# Nanobody substitutions against a Marinicauda response regulator

The target is a response regulator from Marinicauda: MPRSRPTVLVVEDDAIIALDMKSMLEQCGCVVMGPASSIERALTLLESETPDAGVLDINLREERIWPVARALHERGTPFVLASGYSRVEVDPAFQSAPLLSKPVLISDIRRGLARIGILKDGG

The starting nanobody, numbered sequentially along its chain: EVQLVESGGGLVQPGGSLRLSCVGSGRIGPTINSGWYRQAPGQEPEFLARITGGGSTKYADSVKGRFTISRDLAKSTVYLQMDYLKPEDTAVYYCNAAPVATWEAAWGQGTQVTVSS

Folding the sequences together gives this model.
């Protein structure tokens, strides 16, 4: 029987942070989709495959993550948001999504994914 | 806080059918998604089916064509119709749901399904 490994889309425009995110997610037993450095690339990836969750940086250069967040939400794919800013505007539709402060630790990722039902809390 | 209770499990012969129910209590409200998982002893949990708040569905390949997820919004209930059951389907079946208001997934306690001749 195949083992269920969550596929997680990572959207992050900083290459160093994206690699760190990928490494942490792999340590949690996830398969990483992307990382995608832009909204356009993330949406293109979603055309061919739907992940089980997202880890989404709110700020991507001059843009906000919300088109990707909406695309995931329409598919019933939950997500965790990340931000490096102490004050950040979160789209009202996603105010309840977990919001992680950068720098993101592996423990933050575990808790965020467990909260949204992607990783089963082992106890 | 959201509470989920699964029911409808039991003993069934190969080829038979069961319908599992997952009832939410309290102020569950609209959900981002609801889903079904199963776990056999000594194995990792296996995803089976998911239904979004908008009604879109996704199935694991192992059950596609045999299992159907649905919901009754008025009753705050999610169903898993299981047809053509095989001994390999023997497991504890769990439901989960992620409310829009909290984004905090709730899990049921599980219901046993045993497929045996």
């Amino acid at each position: 029987m195949p083992r269920s490994r969550p596929t997680v889309l990572v959207v992050e425009d900083d290459a160093i942070i994206a690699l760190d995110m990928k490494s942490m997610l792999e340590q949690c037993g996830c398969v990483v989709m992307g990382p995608a450095s832009s909204i356009e690339r993330a949406l293109t990836l979603l055309e061919s495959e739907t992940p089980d969750a997202g880890v989404l940086d709110i700020n991507l250069r001059e843009e906000r993550i919300w088109p990707v967040a909406r695309a995931l939400h329409e598919r019933g794919t939950p997500f965790v948001l990340a931000s490096g800013y102490s004050r950040v505007e979160v789209d009202p539709a996603f105010q309840s999504a977990p919001l992680l402060s950068k720098p993101v630790l592996i423990s933050d990722i575990r808790r965020g994914l467990a909260r949204i039902g992607i990783l089963k809390d082992g106890g | 806080e959201v509470q989920l209770v699964e029911s409808g499990g039991g003993l069934v012969q190969p080829g038979g059918s069961l319908r599992l129910s997952c009832v939410g209590s309290g102020r569950i409200g609209p959900t981002i998604n609801s889903g079904w998982y199963r776990q056999a002893p000594g194995q990792e949990p296996e995803f089976l089916a998911r239904i979004t708040g908008g009604g879109s569905t996704k199935y694991a390949d192992s059950v596609k064509g045999r299992f159907t997820i649905s919901r009754d919004l008025a009753k705050s209930t999610v169903y898993l119709q299981m047809d053509y059951l095989k001994p390999e389907d023997t497991a504890v079946y769990y439901c989960n749901a992620a409310p829009v208001a909290t984004w905090e997934a709730a899990w049921g306690q599980g219901t046993q399904v045993t497929v045996s001749s």

All structures and outcomes here come from computational prediction, and none is measured in an experiment.

## 1. N33->L + W103->I

Does predicted binding survive N33->L + W103->I intact? No, it weakens greatly. In the starting binder, N33 in CDR1 hydrogen-bonds to the backbone of target G76, while W103 in CDR3 rests against target P78, F79, F94, S96 and A97. The variant cannot be placed reliably. Losing either the amide or the broad ring could be responsible, and the starting sequence remains the working design.

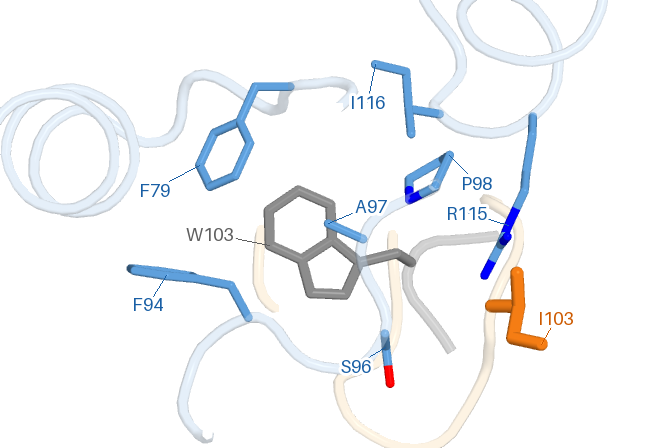
W103->I is laid onto the earlier pose, with the old side chain gray, the new one orange, and target residues including F79, F94 and S96 blue. Dashes in these pictures mark polar contacts in a single prediction; the discussion ignores those that don't recur across predictions.

## 2. N96->L

Does N96->L reduce the binder's modelled hold on the target? Yes, sharply. Binder N96, in CDR3, only grazes target G117, and the leucine variant has no dependable pose. So faint a contact does not explain so large a loss.

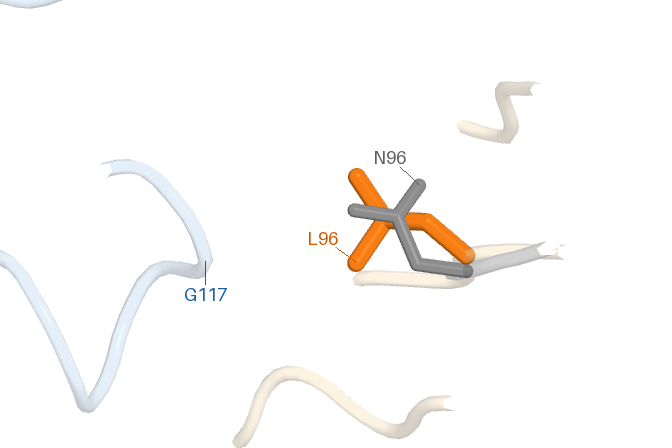
N96->L is overlaid on the earlier pose beside target G117.

## 3. K58->N + T102->Y

Which way does predicted affinity move with K58->N + T102->Y? Steeply downward. Binder K58, in CDR2, forms a salt bridge with target D52, and T102, in CDR3, makes a backbone hydrogen bond to target R115. No convincing complex emerges afterward. The lost charge or the added bulk may be to blame.

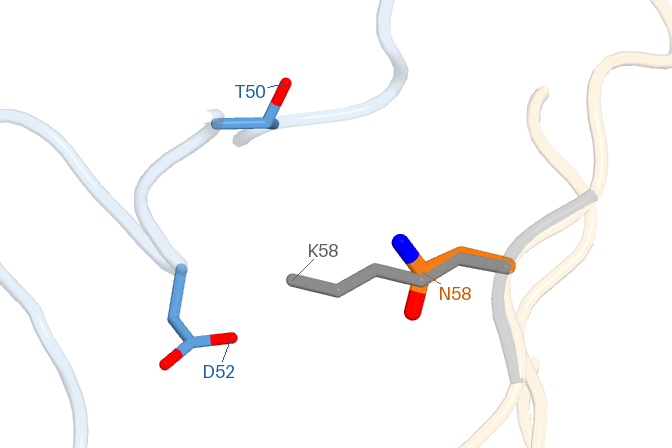
K58->N appears on the earlier pose with target T50 and D52.

## 4. N33->Y + V100->E

Does N33->Y + V100->E affect how the binder engages the target? It seems to: predicted binding improves greatly. Binder Y33 trades the bond to target G76 for packing against P78 and hydrogen bonds to the backbones of I116 and G117. In CDR3, V100 scarcely reaches target S96, whereas E100 packs against target H73 and hydrogen-bonds to it.

Elsewhere, binder I32, Q43 and W103 gain contacts with target P78, R3 and H73 respectively, while binder T52 leaves target R75. Both longer side chains plausibly help by reaching new partners, and both enter the working design.

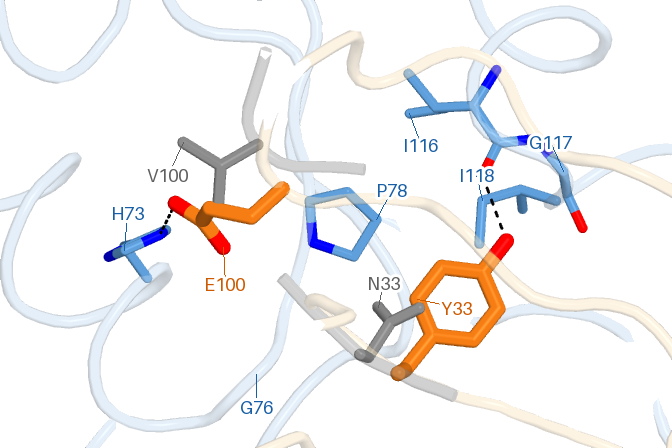
N33->Y + V100->E is shown with target H73, P78, I116 and G117.

## 5. Y33->T

Would you expect Y33->T to loosen the binder's hold? Yes, the predicted hold loosens greatly, and the pose becomes uncertain. Threonine keeps a hydroxyl, but is probably too short to reach the backbones of target I116 and G117 as tyrosine does.

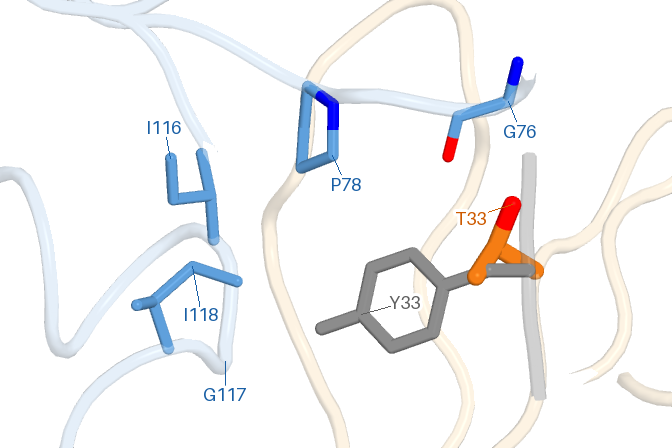
Y33->T is set on the earlier pose near target P78, I116 and G117.

## 6. Y33->A

Would the Y33->A variant be predicted to bind less well than the working design? Yes, far less well. The model finds no trustworthy placement. Alanine offers neither a ring to cover target P78 nor a hydroxyl for the target backbone, which likely explains the loss.

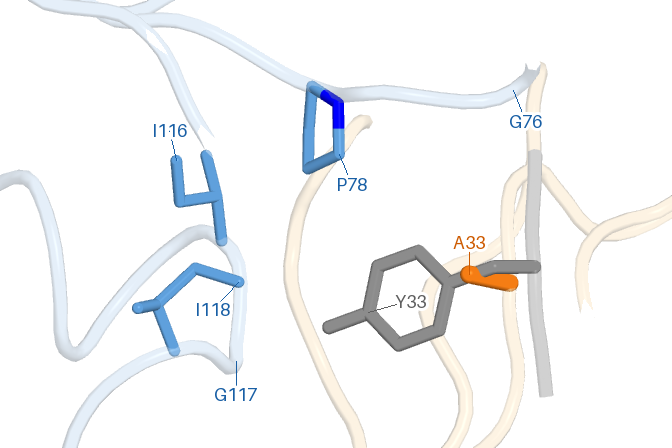
Y33->A is shown among target G76, P78, I116 and G117.

## 7. Y33->E + T102->N

Does modelled binding come through Y33->E + T102->N intact? No, it weakens severely, leaving no reliable pose. Glutamate would replace the ring on target P78 with a negative charge near backbone carbonyls, probably a poor match. The change at binder T102, whose backbone bonds to target R115, may also contribute.

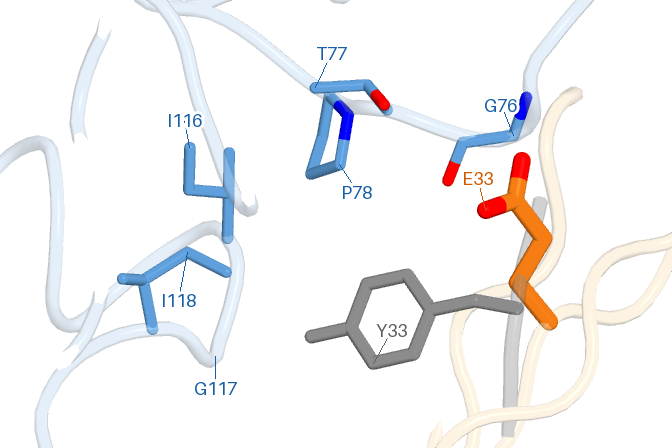
Y33->E is overlaid on the earlier pose by target P78, I116 and G117.

## 8. I32->L

Does I32->L lessen the predicted hold on the target? Yes, the hold is reduced. In CDR1, I32 touches target G76 and P78, but L32 keeps only P78. Binder W103 loses target F94, and at target R3 a hydrogen bond from binder Q43 gives way to packing by binder E46. The two side chains are equal in size, so their branching seems to matter.

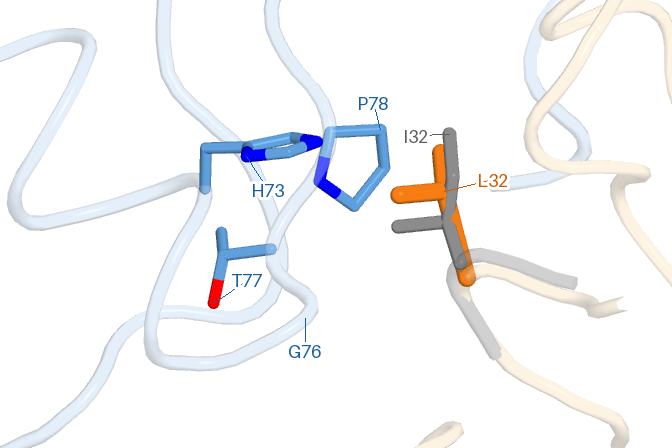
I32->L is shown with target H73, G76, T77 and P78.

## 9. W103->E

In which direction does computed affinity move with W103->E? Far downward. Binder W103 spans target H73, P78, F79, F94, S96 and A97, and the variant has no credible pose. A small, charged side chain presumably cannot cover this largely nonpolar patch.

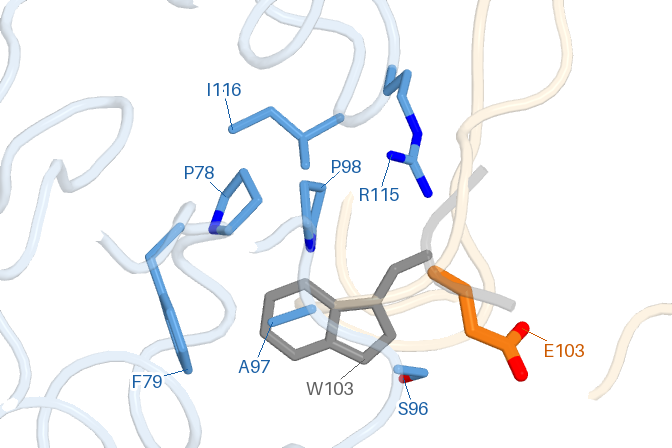
W103->E is shown against target P78, F79, S96 and A97.

## 10. R50->K + N96->G

Does R50->K + N96->G make a difference to binding? Apparently so: predicted binding improves, and the pose shifts. In CDR2, R50 pairs with target D52 and bonds to the G76 backbone. K50 gives up that salt bridge and bonds to the backbones of target R75 and G76. Binder N96, by now bonded to the backbone of target G117, becomes a glycine that just brushes target M1.

Binder Y33 gains packing with target M1, and framework Y37 and P45 with target P2. The binder loses its I32 contact with target P78, its Y33 bond to target G117 and its Q43 bond to target R3. The pair may let the target's N-terminus settle closer, and both substitutions are carried forward.

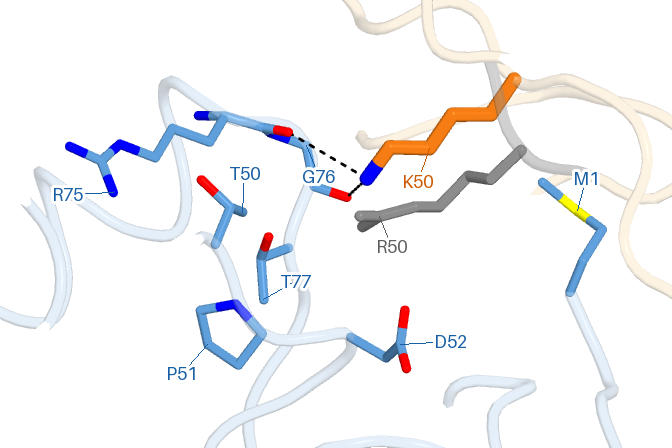
R50->K is shown with target M1, D52, R75 and G76.

## 11. Y33->F

Would you expect Y33->F to loosen the hold? Yes, the modelled hold loosens greatly. Binder F33 still lies against target M1 and P78, but the hydrogen bond to the I116 backbone is gone. Since only the hydroxyl is removed, that bond appears to be crucial.

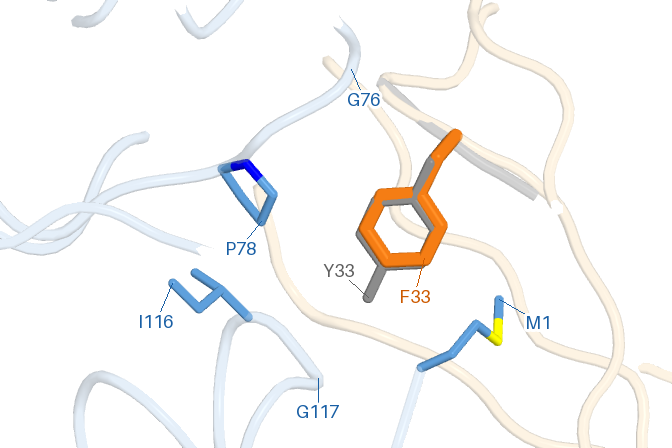
Y33->F is shown beside target M1, P78 and I116.

## 12. K50->R

Would the K50->R variant be expected to bind less well than the working design? Yes, much less well. Binder K50 bonds to the backbones of target R75 and G76, while arginine yields no settled pose. Arginine is tolerated earlier alongside binder N96, so its larger tip may be a poor fit only in the shifted arrangement with G96.

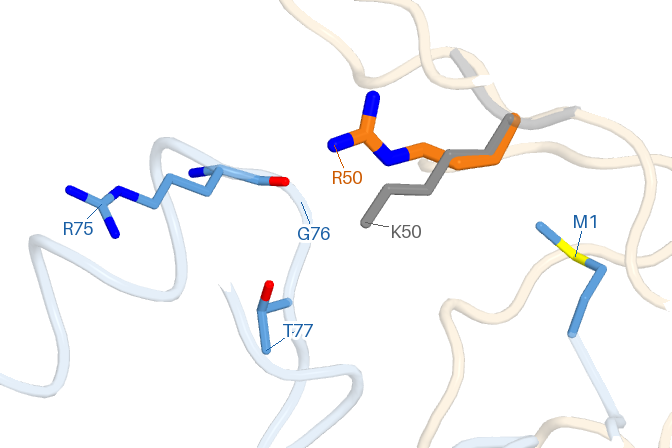
K50->R is placed on the earlier pose near target R75, G76 and T77.

## 13. A98->L

Does predicted binding survive A98->L? Yes, and it improves. In CDR3, A98 has no lasting target contact, whereas L98 reaches target P78 and I116, probably filling a nonpolar gap. Binder Y33 gains a bond to the backbone of target M1. Binder W103 gains target P98 and a backbone bond to R115 but leaves H73, and binder K50 loses its bond to target R75. L98 joins the working design.

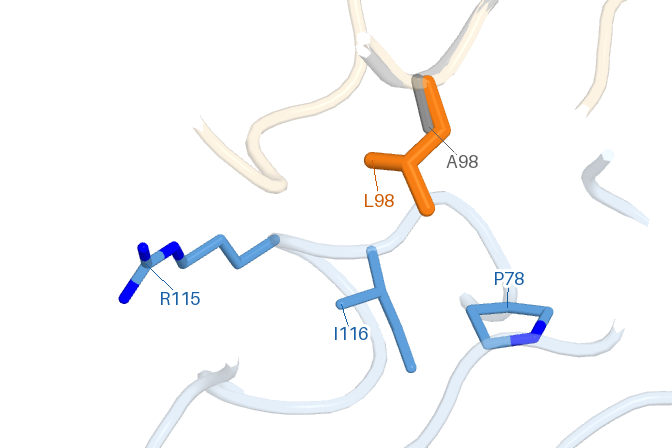
A98->L is shown with target P78, R115 and I116.

## 14. G96->N + E100->V

Does G96->N + E100->V reduce the computed hold? Yes, it does. Binder V100 forfeits the hydrogen bond and packing with target H73 and only skims S96. Binder N96 grazes target G117 in place of M1. Binder Y33 and Y37 also lose target M1, although binder I32 gains target H73. Either reversion could account for the decline.

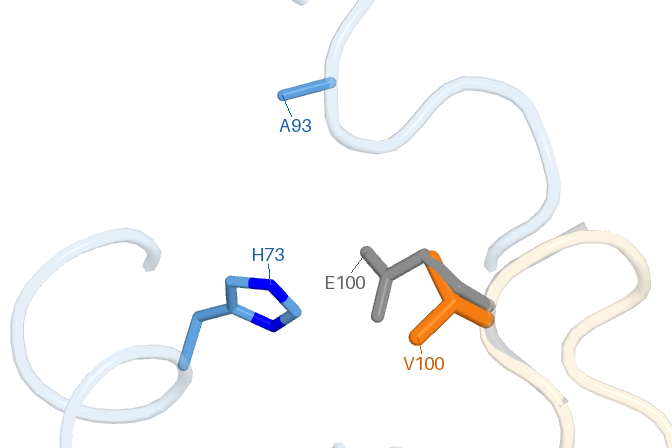
E100->V is shown with target H73 and A93.

## 15. Y33->R

Where does predicted affinity go with Y33->R? Sharply downward, with no dependable pose. Binder Y33 lies against target M1 and P78 and bonds to the M1 and I116 backbones. Arginine can donate hydrogen bonds, but its flexible, charged chain probably cannot reproduce the ring's fit.

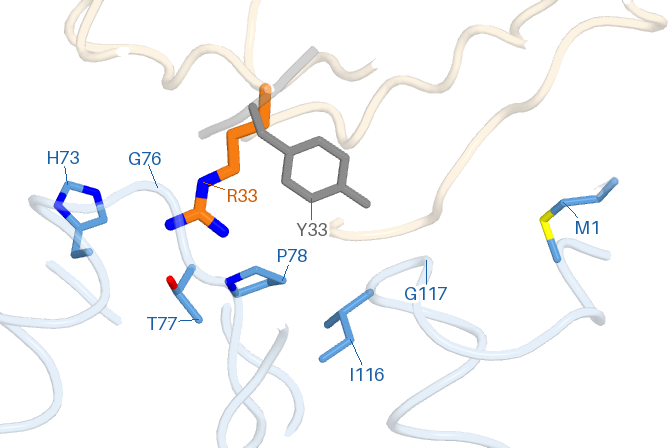
Y33->R is shown among target M1, G76, P78 and I116.

## 16. Y33->H + P99->Y

Does Y33->H + P99->Y affect binding? It seems to: predicted binding weakens greatly. Binder H33 keeps target P78 but bonds to the G76 backbone instead of M1 and I116. CDR3 position 99 makes no stable target contact with either residue. Binder F47, K50 and W103 lose contacts with target M1, G76 and F94 respectively. Histidine's shorter reach is a plausible cause, though removing proline could also alter the loop.

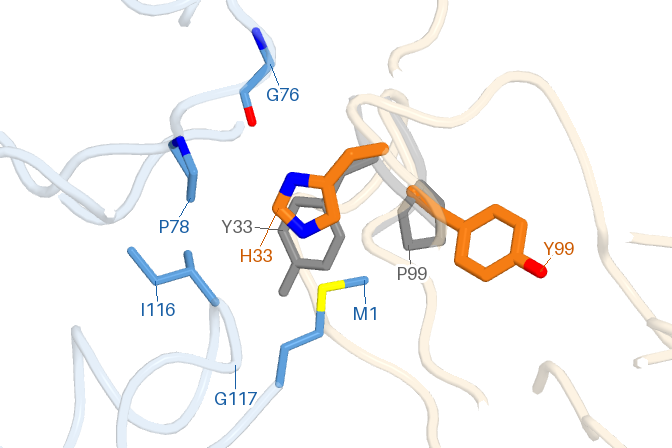
Y33->H + P99->Y is shown with target M1, G76, P78 and I116.

## 17. Y33->R + W103->F

Would you expect Y33->R + W103->F to loosen the hold? Yes, the predicted hold loosens drastically, and no reliable complex forms. Phenylalanine would probably cover less of the target patch around F79, F94 and P98 than tryptophan does. However, Y33->R alone causes a large loss, so the effect of F103 is unresolved.

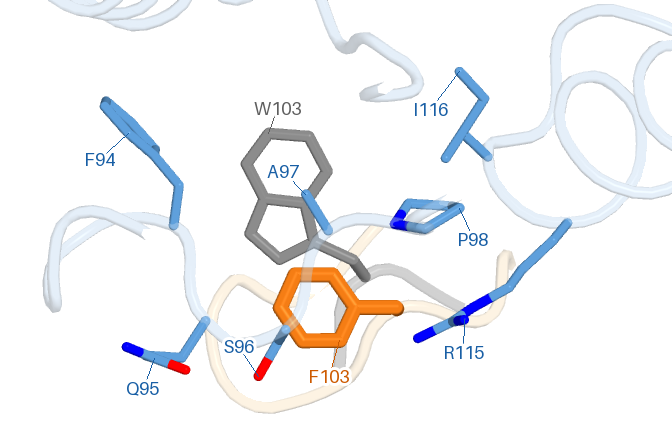
W103->F is laid onto the earlier pose near target F94, S96, A97 and P98.

## The resulting design and what the target favors

The best design is the one from round 13, which carries N33->Y + R50->K + N96->G + A98->L + V100->E. It has a confidently modelled interface and is predicted to bind far better than the start.

Its sequence: EVQLVESGGGLVQPGGSLRLSCVGSGRIGPTIYSGWYRQAPGQEPEFLAKITGGGSTKYADSVKGRFTISRDLAKSTVYLQMDYLKPEDTAVYYCGALPEATWEAAWGQGTQVTVSS

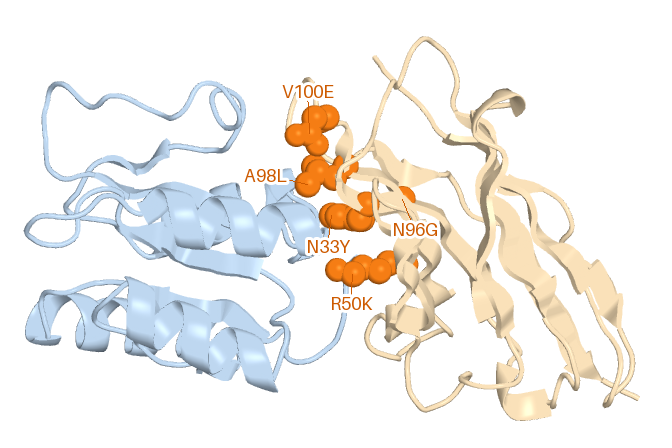
The whole final complex shows the target in pale blue, the binder in pale orange, and side chains that differ from the start as orange spheres.

The predictions favor two aromatic anchors on the binder. Y33 supplies a ring for target M1 and P78 and a hydroxyl for the target backbone. W103 covers the patch around target P78, F79 and F94. Nonpolar L98 adds packing against target P78 and I116, while the CDR3 backbone bonds to target S96 and R115.

They also favor isoleucine over leucine at binder position 32, lysine at 50 together with glycine at 96, and glutamate at 100 facing target H73. Neither G96 nor E100 is tested alone.

The predictions argue against replacing binder Y33, even with phenylalanine, putting glutamate at 103 or leucine at 96, and restoring R50 once G96 is present.